Reshaping a nanobody against a Halobacteriales YbgC/FadM family acyl-CoA thioesterase

Target thioesterase: MHDLYENDVRFEETDAQGIVFYGNYVTYQDEAFTEYLDAIGFDYQSFEDRDWDVHVVNVELDYRGSAEFRDRLVNAVRISAISESSLTFEYECRRKADDELLAEGSVTHVAVDESGSPTRIPDEFRDAVVEFQDEPPEPV

Starting nanobody: QLQLVESGGGLVQAGGSMRLSCAASGSIIGILMGWHRQAPGKQRELVAAIVDVTIMYDDSVKGRFTISRDNTKNTVYLQMNSLKVEDTAVYYCARNEDLNGKKRYWGQGTQVTVSS

Here is the predicted structure of the unmutated complex.
């Protein structure tokens, strides 16, 4: 996995007990995946010129521990599987100070064409992922 | 006025199954809905939550519990399988009016008791 996104927990992201509310991990994983796409050359602006896009269709998060106001979080992503029209990434969020695992998850996206129908994930994307990651994704 | 009505609790033997329902008086589309539980002497803690295509589980229930919803009935479900004595708690439905957990509405709770 690559550590792609670091953030400081903000006060408004915490509940009345000073603990990061679970809903914020949805945002953190999405930001980390955005940084992944940027790192491999498929940022949001590059999709304006492409005939395909990715849409999230499933997010599953497992809560392992608690983060507090001003904790520094490290968010890591790897793409674990690429099929014909879908990709799955694994996500981990850790506290930087002690390396404690706070949340982890699995996110599935579907590639769609201009009509919104499932379409093949292009070879250029697959090649970029393989080149970026230490361990290639599994074909599915 | 928002209302959340839980149902489906009761007594069950360890290894058994039970399904909880939470009927909301308003739309749950785009709303972070959750199940929490409170065992005696403990704080109320997350069990599972759902918003749009996103599902969250506490690690202790992953693989055993399944959260789902029916947007047309404004209802959230918790399917609980392979129940353990430590799952014994009052289970509460939560509606989150913000994404930061600062404005939540709770149901009255339903007791789940798992006997050995």
């Amino acid at each position: 996995m690559h550590d792609l996104y670091e953030n400081d927990v903000r006060f408004e992201e915490t509940d009345a007990q000073g603990i990061v509310f679970y809903g914020n991990y949805v945002t953190y994983q999405d930001e980390a995946f955005t940084e992944y796409l940027d790192a491999i050359g498929f940022d949001y602006q590059s999709f304006e010129d492409r005939d395909w896009d990715v849409h999230v269709v499933n997010v599953e998060l497992d809560y392992r521990g608690s983060a507090e106001f001003r904790d520094r979080l490290v968010n890591a992503v790897r793409i674990s599987a690429i099929s014909e029209s879908s990709l799955t990434f694994e996500y981990e969020c850790r506290r930087k100070a002690d390396d404690e695992l706070l949340a982890e998850g699995s996110v599935t996206h579907v590639a769609v064409d201009e009509s919104g129908s499932p379409t093949r994930i292009p070879d250029e994307f697959r090649d970029a992922v393989v080149e970026f990651q230490d361990e290639p994704p599994e074909p599915v | 006025q928002l209302q959340l009505v839980e149902s489906g609790g009761g007594l069950v033997q360890a290894g058994g199954s039970m399904r909880l329902s939470c009927a909301a008086s308003g739309s749950i589309i785009g709303i972070l809905m959750g199940w929490h539980r409170q065992a005696p002497g403990k704080q109320r803690e997350l069990v599972a939550a759902i918003v749009d295509v996103t599902i969250m589980y506490d690690d202790s229930v992953k693989g055993r519990f399944t959260i789902s919803r029916d947007n047309t009935k404004n209802t959230v479900y918790l399917q609980m399988n392979s129940l353990k004595v430590e799952d014994t708690a009052v289970y509460y439905c939560a509606r989150n009016e913000d994404l930061n957990g600062k404005k939540r509405y709770w149901g009255q709770g339903t007791q789940v008791t798992v006997s050995s």

The target site combines a strand running from V56 to Y63, a helix bearing Y22 and V26, and the loop residue F21. The binder's CDR2 pairs with the strand through backbone hydrogen bonds, while CDR3 lies against target F21 and E12. Numbering is sequential along each chain, not by an antibody scheme.

All structures and outcomes here are computed predictions, untested by experiment. Each mutant is built on and compared with the incumbent, the best design so far, and its replacements are kept only where stated. Residues belong to the binder unless marked as the target's.

Suppose someone swaps in D98Y and R104F. Is that an upgrade for binding?

Result: No, a large predicted downgrade. In the incumbent's CDR3, R104 rests on target F21 and D98 grazes it. Aromatic rings might seem suited to that neighbour, but the mutant has no reliable placement to show what goes amiss.

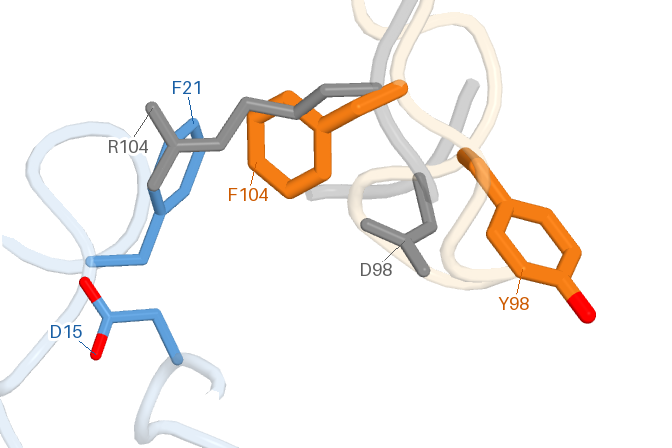
R104F and D98Y on the earlier pose near target D15 and F21, with old side chains gray, new ones orange and target residues blue. These views use one predicted model apiece and draw its polar contacts as dashes; a bond that most other predictions lack is treated as absent in the text.

Is the Y57P and N96G mutant a gain or a loss for binding?

Result: A large predicted loss. Y57 makes backbone hydrogen bonds with target L61 and Y63, and N96 lies against target F21. Proline lacks an amide hydrogen, so broken strand pairing may explain the mutant's uncertain docking, though glycine could also loosen CDR3.

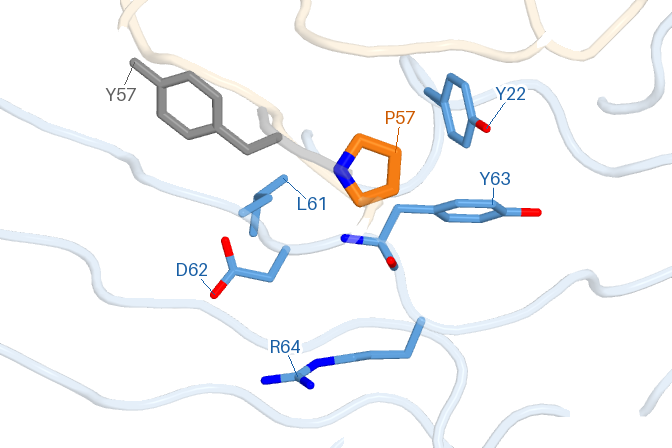
Y57P on the earlier pose near target L61, D62 and Y63.

How do M56W and G101Y change engagement with the target?

Result: Modelled engagement weakens sharply. M56 in CDR2 nestles among target Y22, V26 and L61, while G101 in CDR3 skims target F21. No dependable complex emerges, perhaps because the larger rings crowd these spaces.

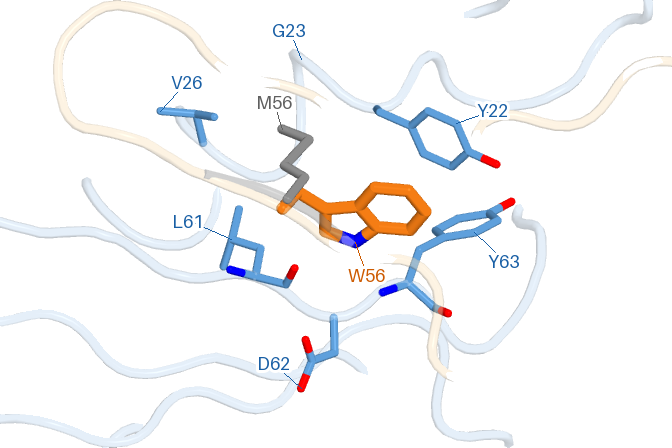
M56W on the earlier pose among target Y22, V26 and L61.

Briefly: L32R with I55V, and binding?

Result: Predicted binding is badly impaired. L32 in CDR1 leans on target F21, and the I55 backbone pairs with target V59 and L61. The mutant's position is unresolved; burying a charge beside the ring could be costly, but valine may contribute too.

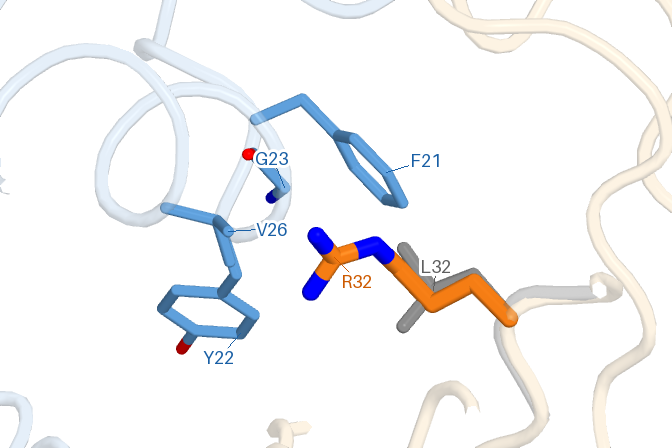
L32R on the earlier pose near target F21 and Y22.

After Y57R and D58T, how well does this binder bind?

Result: Better than before, by prediction, and both replacements enter the incumbent. R57 keeps the backbone bonds to target L61 and Y63 and adds salt bridges to target E60 and D62, so a positive charge plausibly suits this acidic strand. Residue 58 only brushes target Y63 before and after. The gain comes despite binder D59 now sitting near the like-charged target E104.

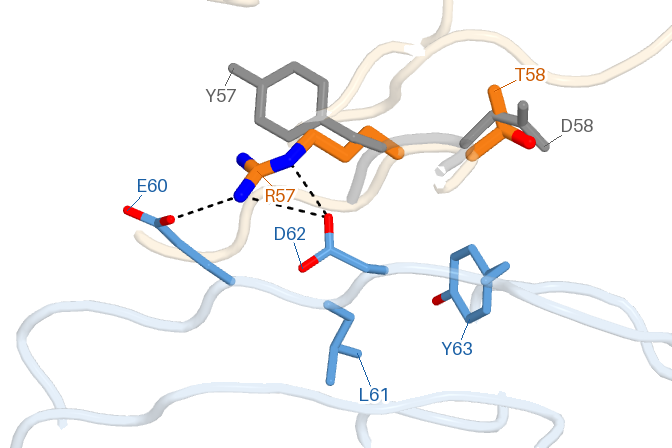
Y57R and D58T beside target E60, L61, D62 and Y63.

Suppose A49W and I55H go in. Is that an upgrade?

Result: No, a steep downgrade in predicted binding. The small A49 in CDR2 sits against target Y22, and I55 pairs with the target strand. Tryptophan may not fit where a methyl group does, although the mutant's geometry is too uncertain to tell.

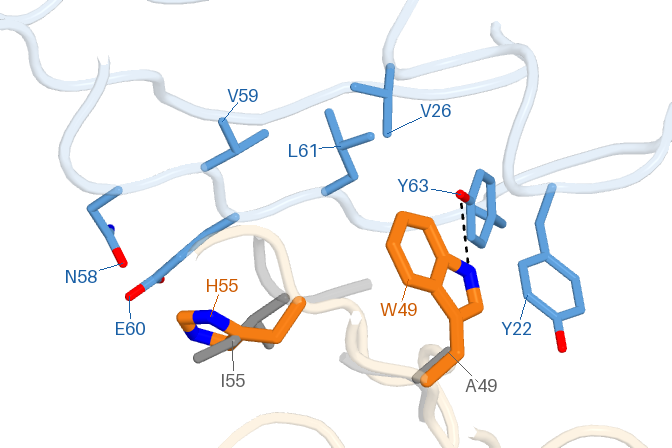
I55H and A49W near target Y22, V59 and L61.

Would you call V53L with N100Y a gain or a loss?

Result: A loss for predicted binding. L53 retains the backbone bond to target V59 but, of valine's packing partners, target V56, V57 and N58, keeps only V57. Y100 gives up asparagine's hydrogen bond and close contact with target E12. Either change could account for the decline.

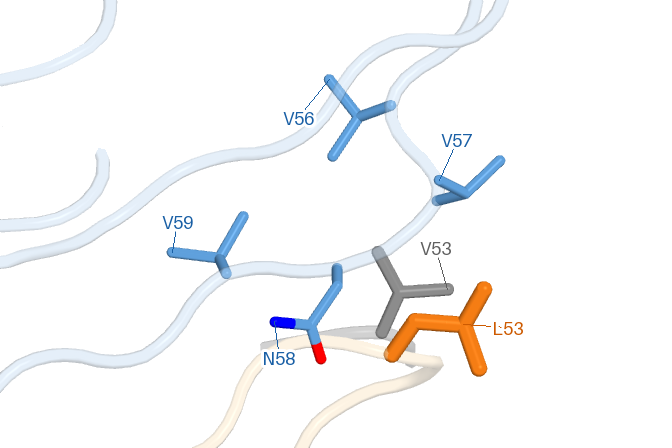
V53L beside target V56, V57, N58 and V59.

How do N100R and R104G alter engagement?

Result: They greatly weaken computed engagement. They remove the side chains that bond to the backbone of target E12 and cover target F21, respectively. CDR3 may lose support, but no trustworthy arrangement confirms this.

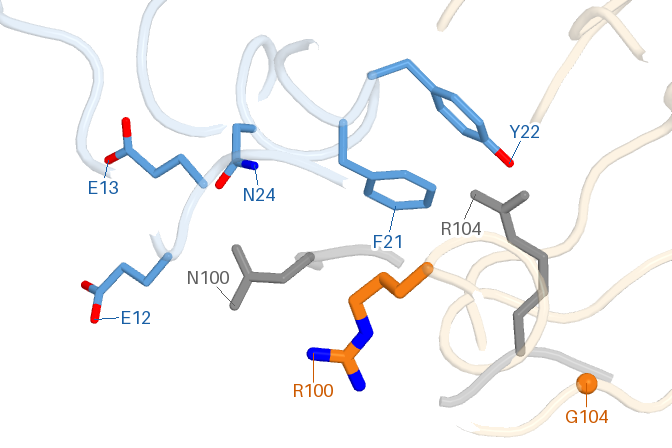
N100R and R104G on the earlier pose near target E12 and F21.

In short: A49V with V53I, and binding?

Result: Severely impaired, in the prediction. A49 meets target Y22, and V53 fits along target V56 to N58. Both grow only modestly, yet docking becomes unreliable, suggesting little spare room in at least one spot.

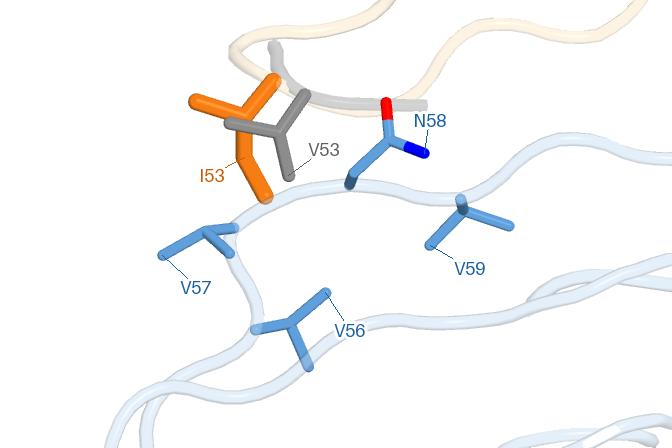
V53I along target V56 to V59.

With T54I and L99I, how well does the nanobody bind?

Result: It is expected to bind far better, and this mutant becomes the incumbent. I54 keeps threonine's contact with target V59 and also reaches target V26, plausibly filling a hydrophobic gap between strand and helix. I99 stays against target G23 but loses a backbone hydrogen bond to target N24. The contacts point toward position 54, though neither replacement is tried alone.

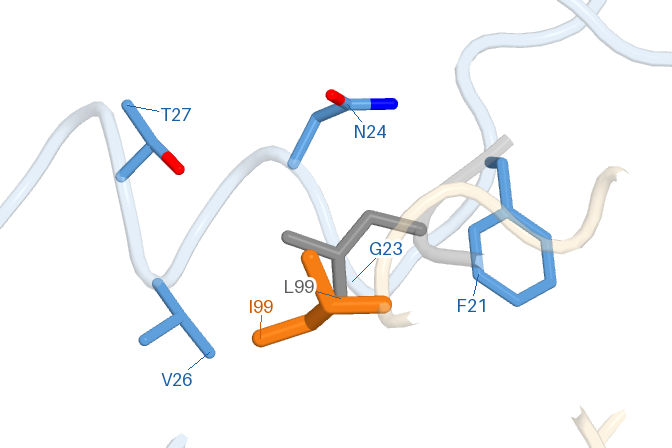
L99I near target G23, N24 and V26.

Suppose someone introduces I31V and R104E. Is that an upgrade?

Result: Yes, a predicted upgrade, and both carry forward. Residue 31 in CDR1 has no lasting target contact in either form. Binder E104 only skims target F21, where arginine lay closely, and H36 and N96 lose contacts with target Y22. The contacts do not explain this gain.

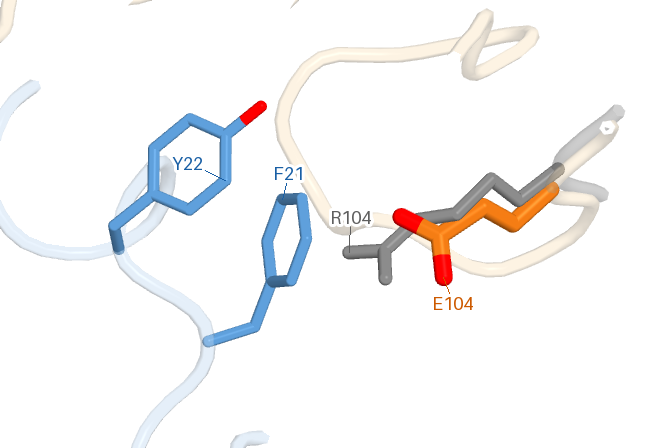
R104E beside target F21 and Y22.

Is the I54T and T58D mutant a gain or a loss?

Result: A heavy loss for modelled binding, with no settled placement. Threonine presumably gives up isoleucine's reach to target V26, while aspartate returns a negative charge near target Y63 on the acidic strand. Both occur in the starting design, so their cost may depend on the intervening replacements.

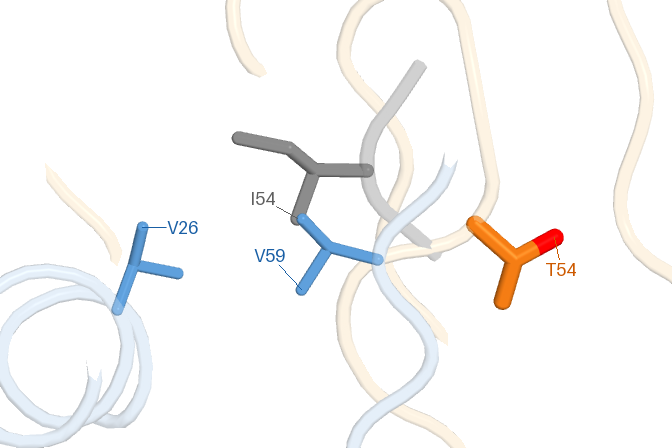
I54T on the earlier pose near target V26 and V59.

How do G101R and E104F change the binder's engagement?

Result: They strengthen predicted engagement and join the incumbent. F104 lies against target F21 and Y22, an aromatic patch that likely suits it better than glutamate, while R101 only grazes target E12 and F21. H36 now packs and hydrogen-bonds with target Y22, and N100 gains a backbone bond to target N24, although L32 leaves target Y22 and K102 loses its bond to target E12. The earlier loss with F104 may therefore reflect D98Y or the different surroundings.

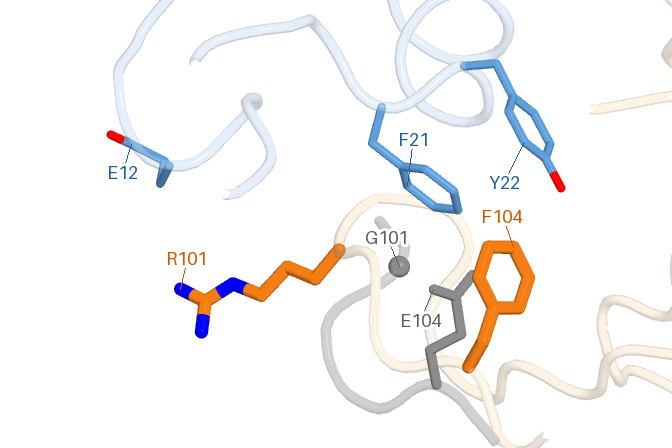
E104F and G101R near target E12, F21 and Y22.

Briefly: I54R with M56W, and binding?

Result: Computed binding is greatly impaired. I54 touches target V26 and V59, and M56 lies among target Y22, L61 and Y63. Charge and bulk probably both fit this hydrophobic patch poorly, and the mutant cannot be placed with confidence.

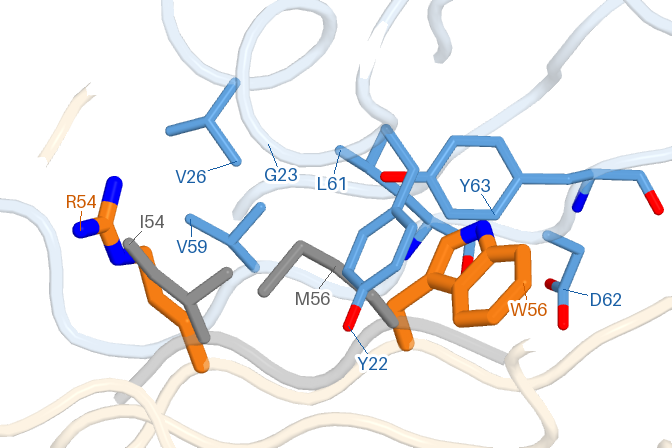
M56W and I54R on the earlier pose near target Y22, V26, V59 and L61.

After R57D and I99H, how well does it bind?

Result: Much less well, by prediction, with no convincing complex. Aspartate would face target E60 and D62 with repulsion in place of arginine's salt bridges. Histidine also puts a polar ring where I99 meets target G23 and V26, so the cause may be shared.

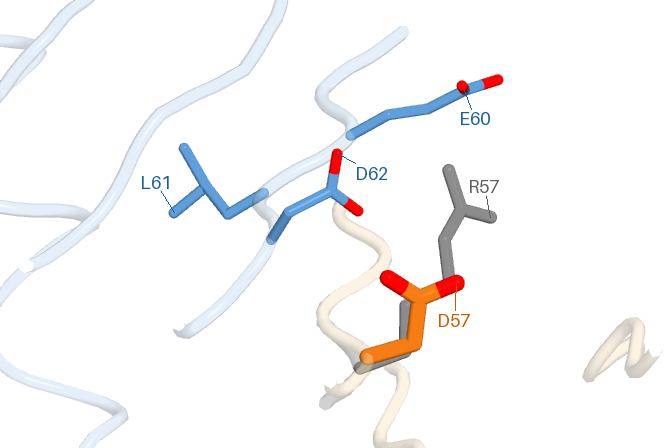
R57D beside target E60, L61 and D62.

Suppose I55V and N96I are swapped in. Is that an upgrade?

Result: No, a major predicted downgrade. The I55 backbone pairs with target V59 and L61, and N96 now only brushes target F21. Valine could make the same backbone bonds, so the contacts do not explain the mutant's uncertain docking. Both mutants carrying I55V fare badly, which casts suspicion on it without isolating it.

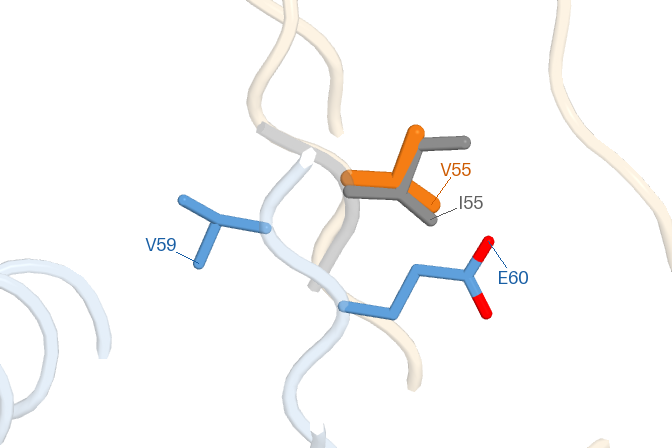
I55V beside target V59 and E60.

Is I54L with T58M a gain or a loss for binding?

Result: A large predicted loss. L54 still contacts target V26 and V59, and M58, like threonine, hardly reaches target Y63. Side-chain shape may matter, but the unchanged contacts offer no explanation.

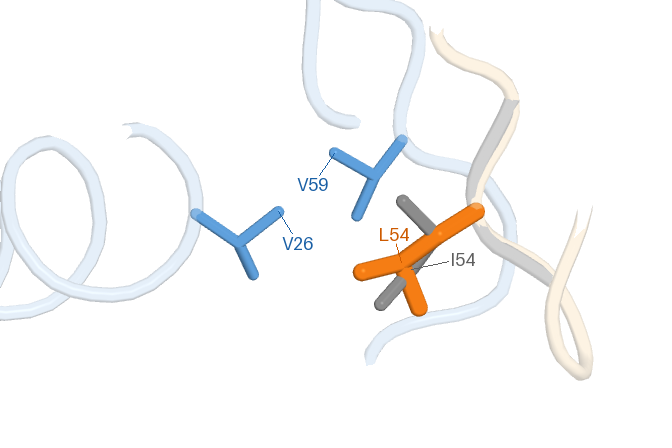
I54L near target V26 and V59.

The best design overall carries I31V, T54I, Y57R, D58T, L99I, G101R and R104F, and is predicted to bind far better than the start, with a confidently modelled interface.

Final nanobody: QLQLVESGGGLVQAGGSMRLSCAASGSIIGVLMGWHRQAPGKQRELVAAIVDVIIMRTDSVKGRFTISRDNTKNTVYLQMNSLKVEDTAVYYCARNEDINRKKFYWGQGTQVTVSS

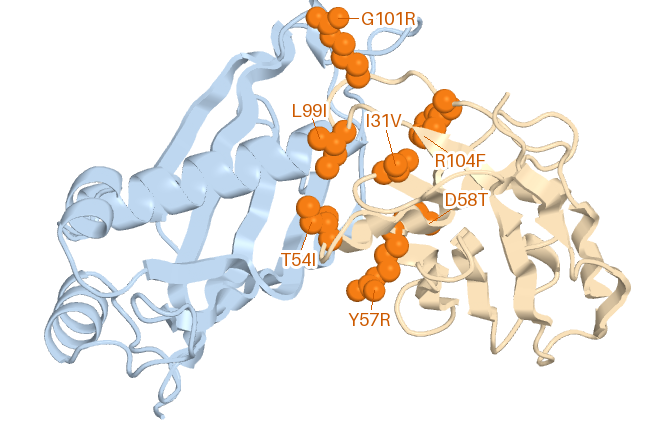
The whole final complex, with the target pale blue, the binder pale orange and the side chains that differ from the start as orange spheres.

The predictions favor a binder whose backbone at 53, 55, 57 and 59 pairs with the target strand. Along that stretch they favor valine at 53, isoleucine at 54 between target V26 and V59, isoleucine at 55, and methionine at 56 among target Y22, L61 and Y63. Complementary charges complete this edge: R57 meets target E60 and D62, K62 meets target D62, and D59 meets target R64. In CDR3, the favored set is a hydrophobic I99 against target G23 and V26, a hydrogen-bonding N100 at target N24 and T27, a positive K102 by target D15, and an aromatic F104 on target F21 and Y22.

They disfavor proline or a negative charge at 57, larger side chains at 49, 53 and 56, polar or charged residues at 32, 54 and 99, and even the conservative I54L and I55V. Every mutant carries two replacements, so each preference at a single position remains an inference.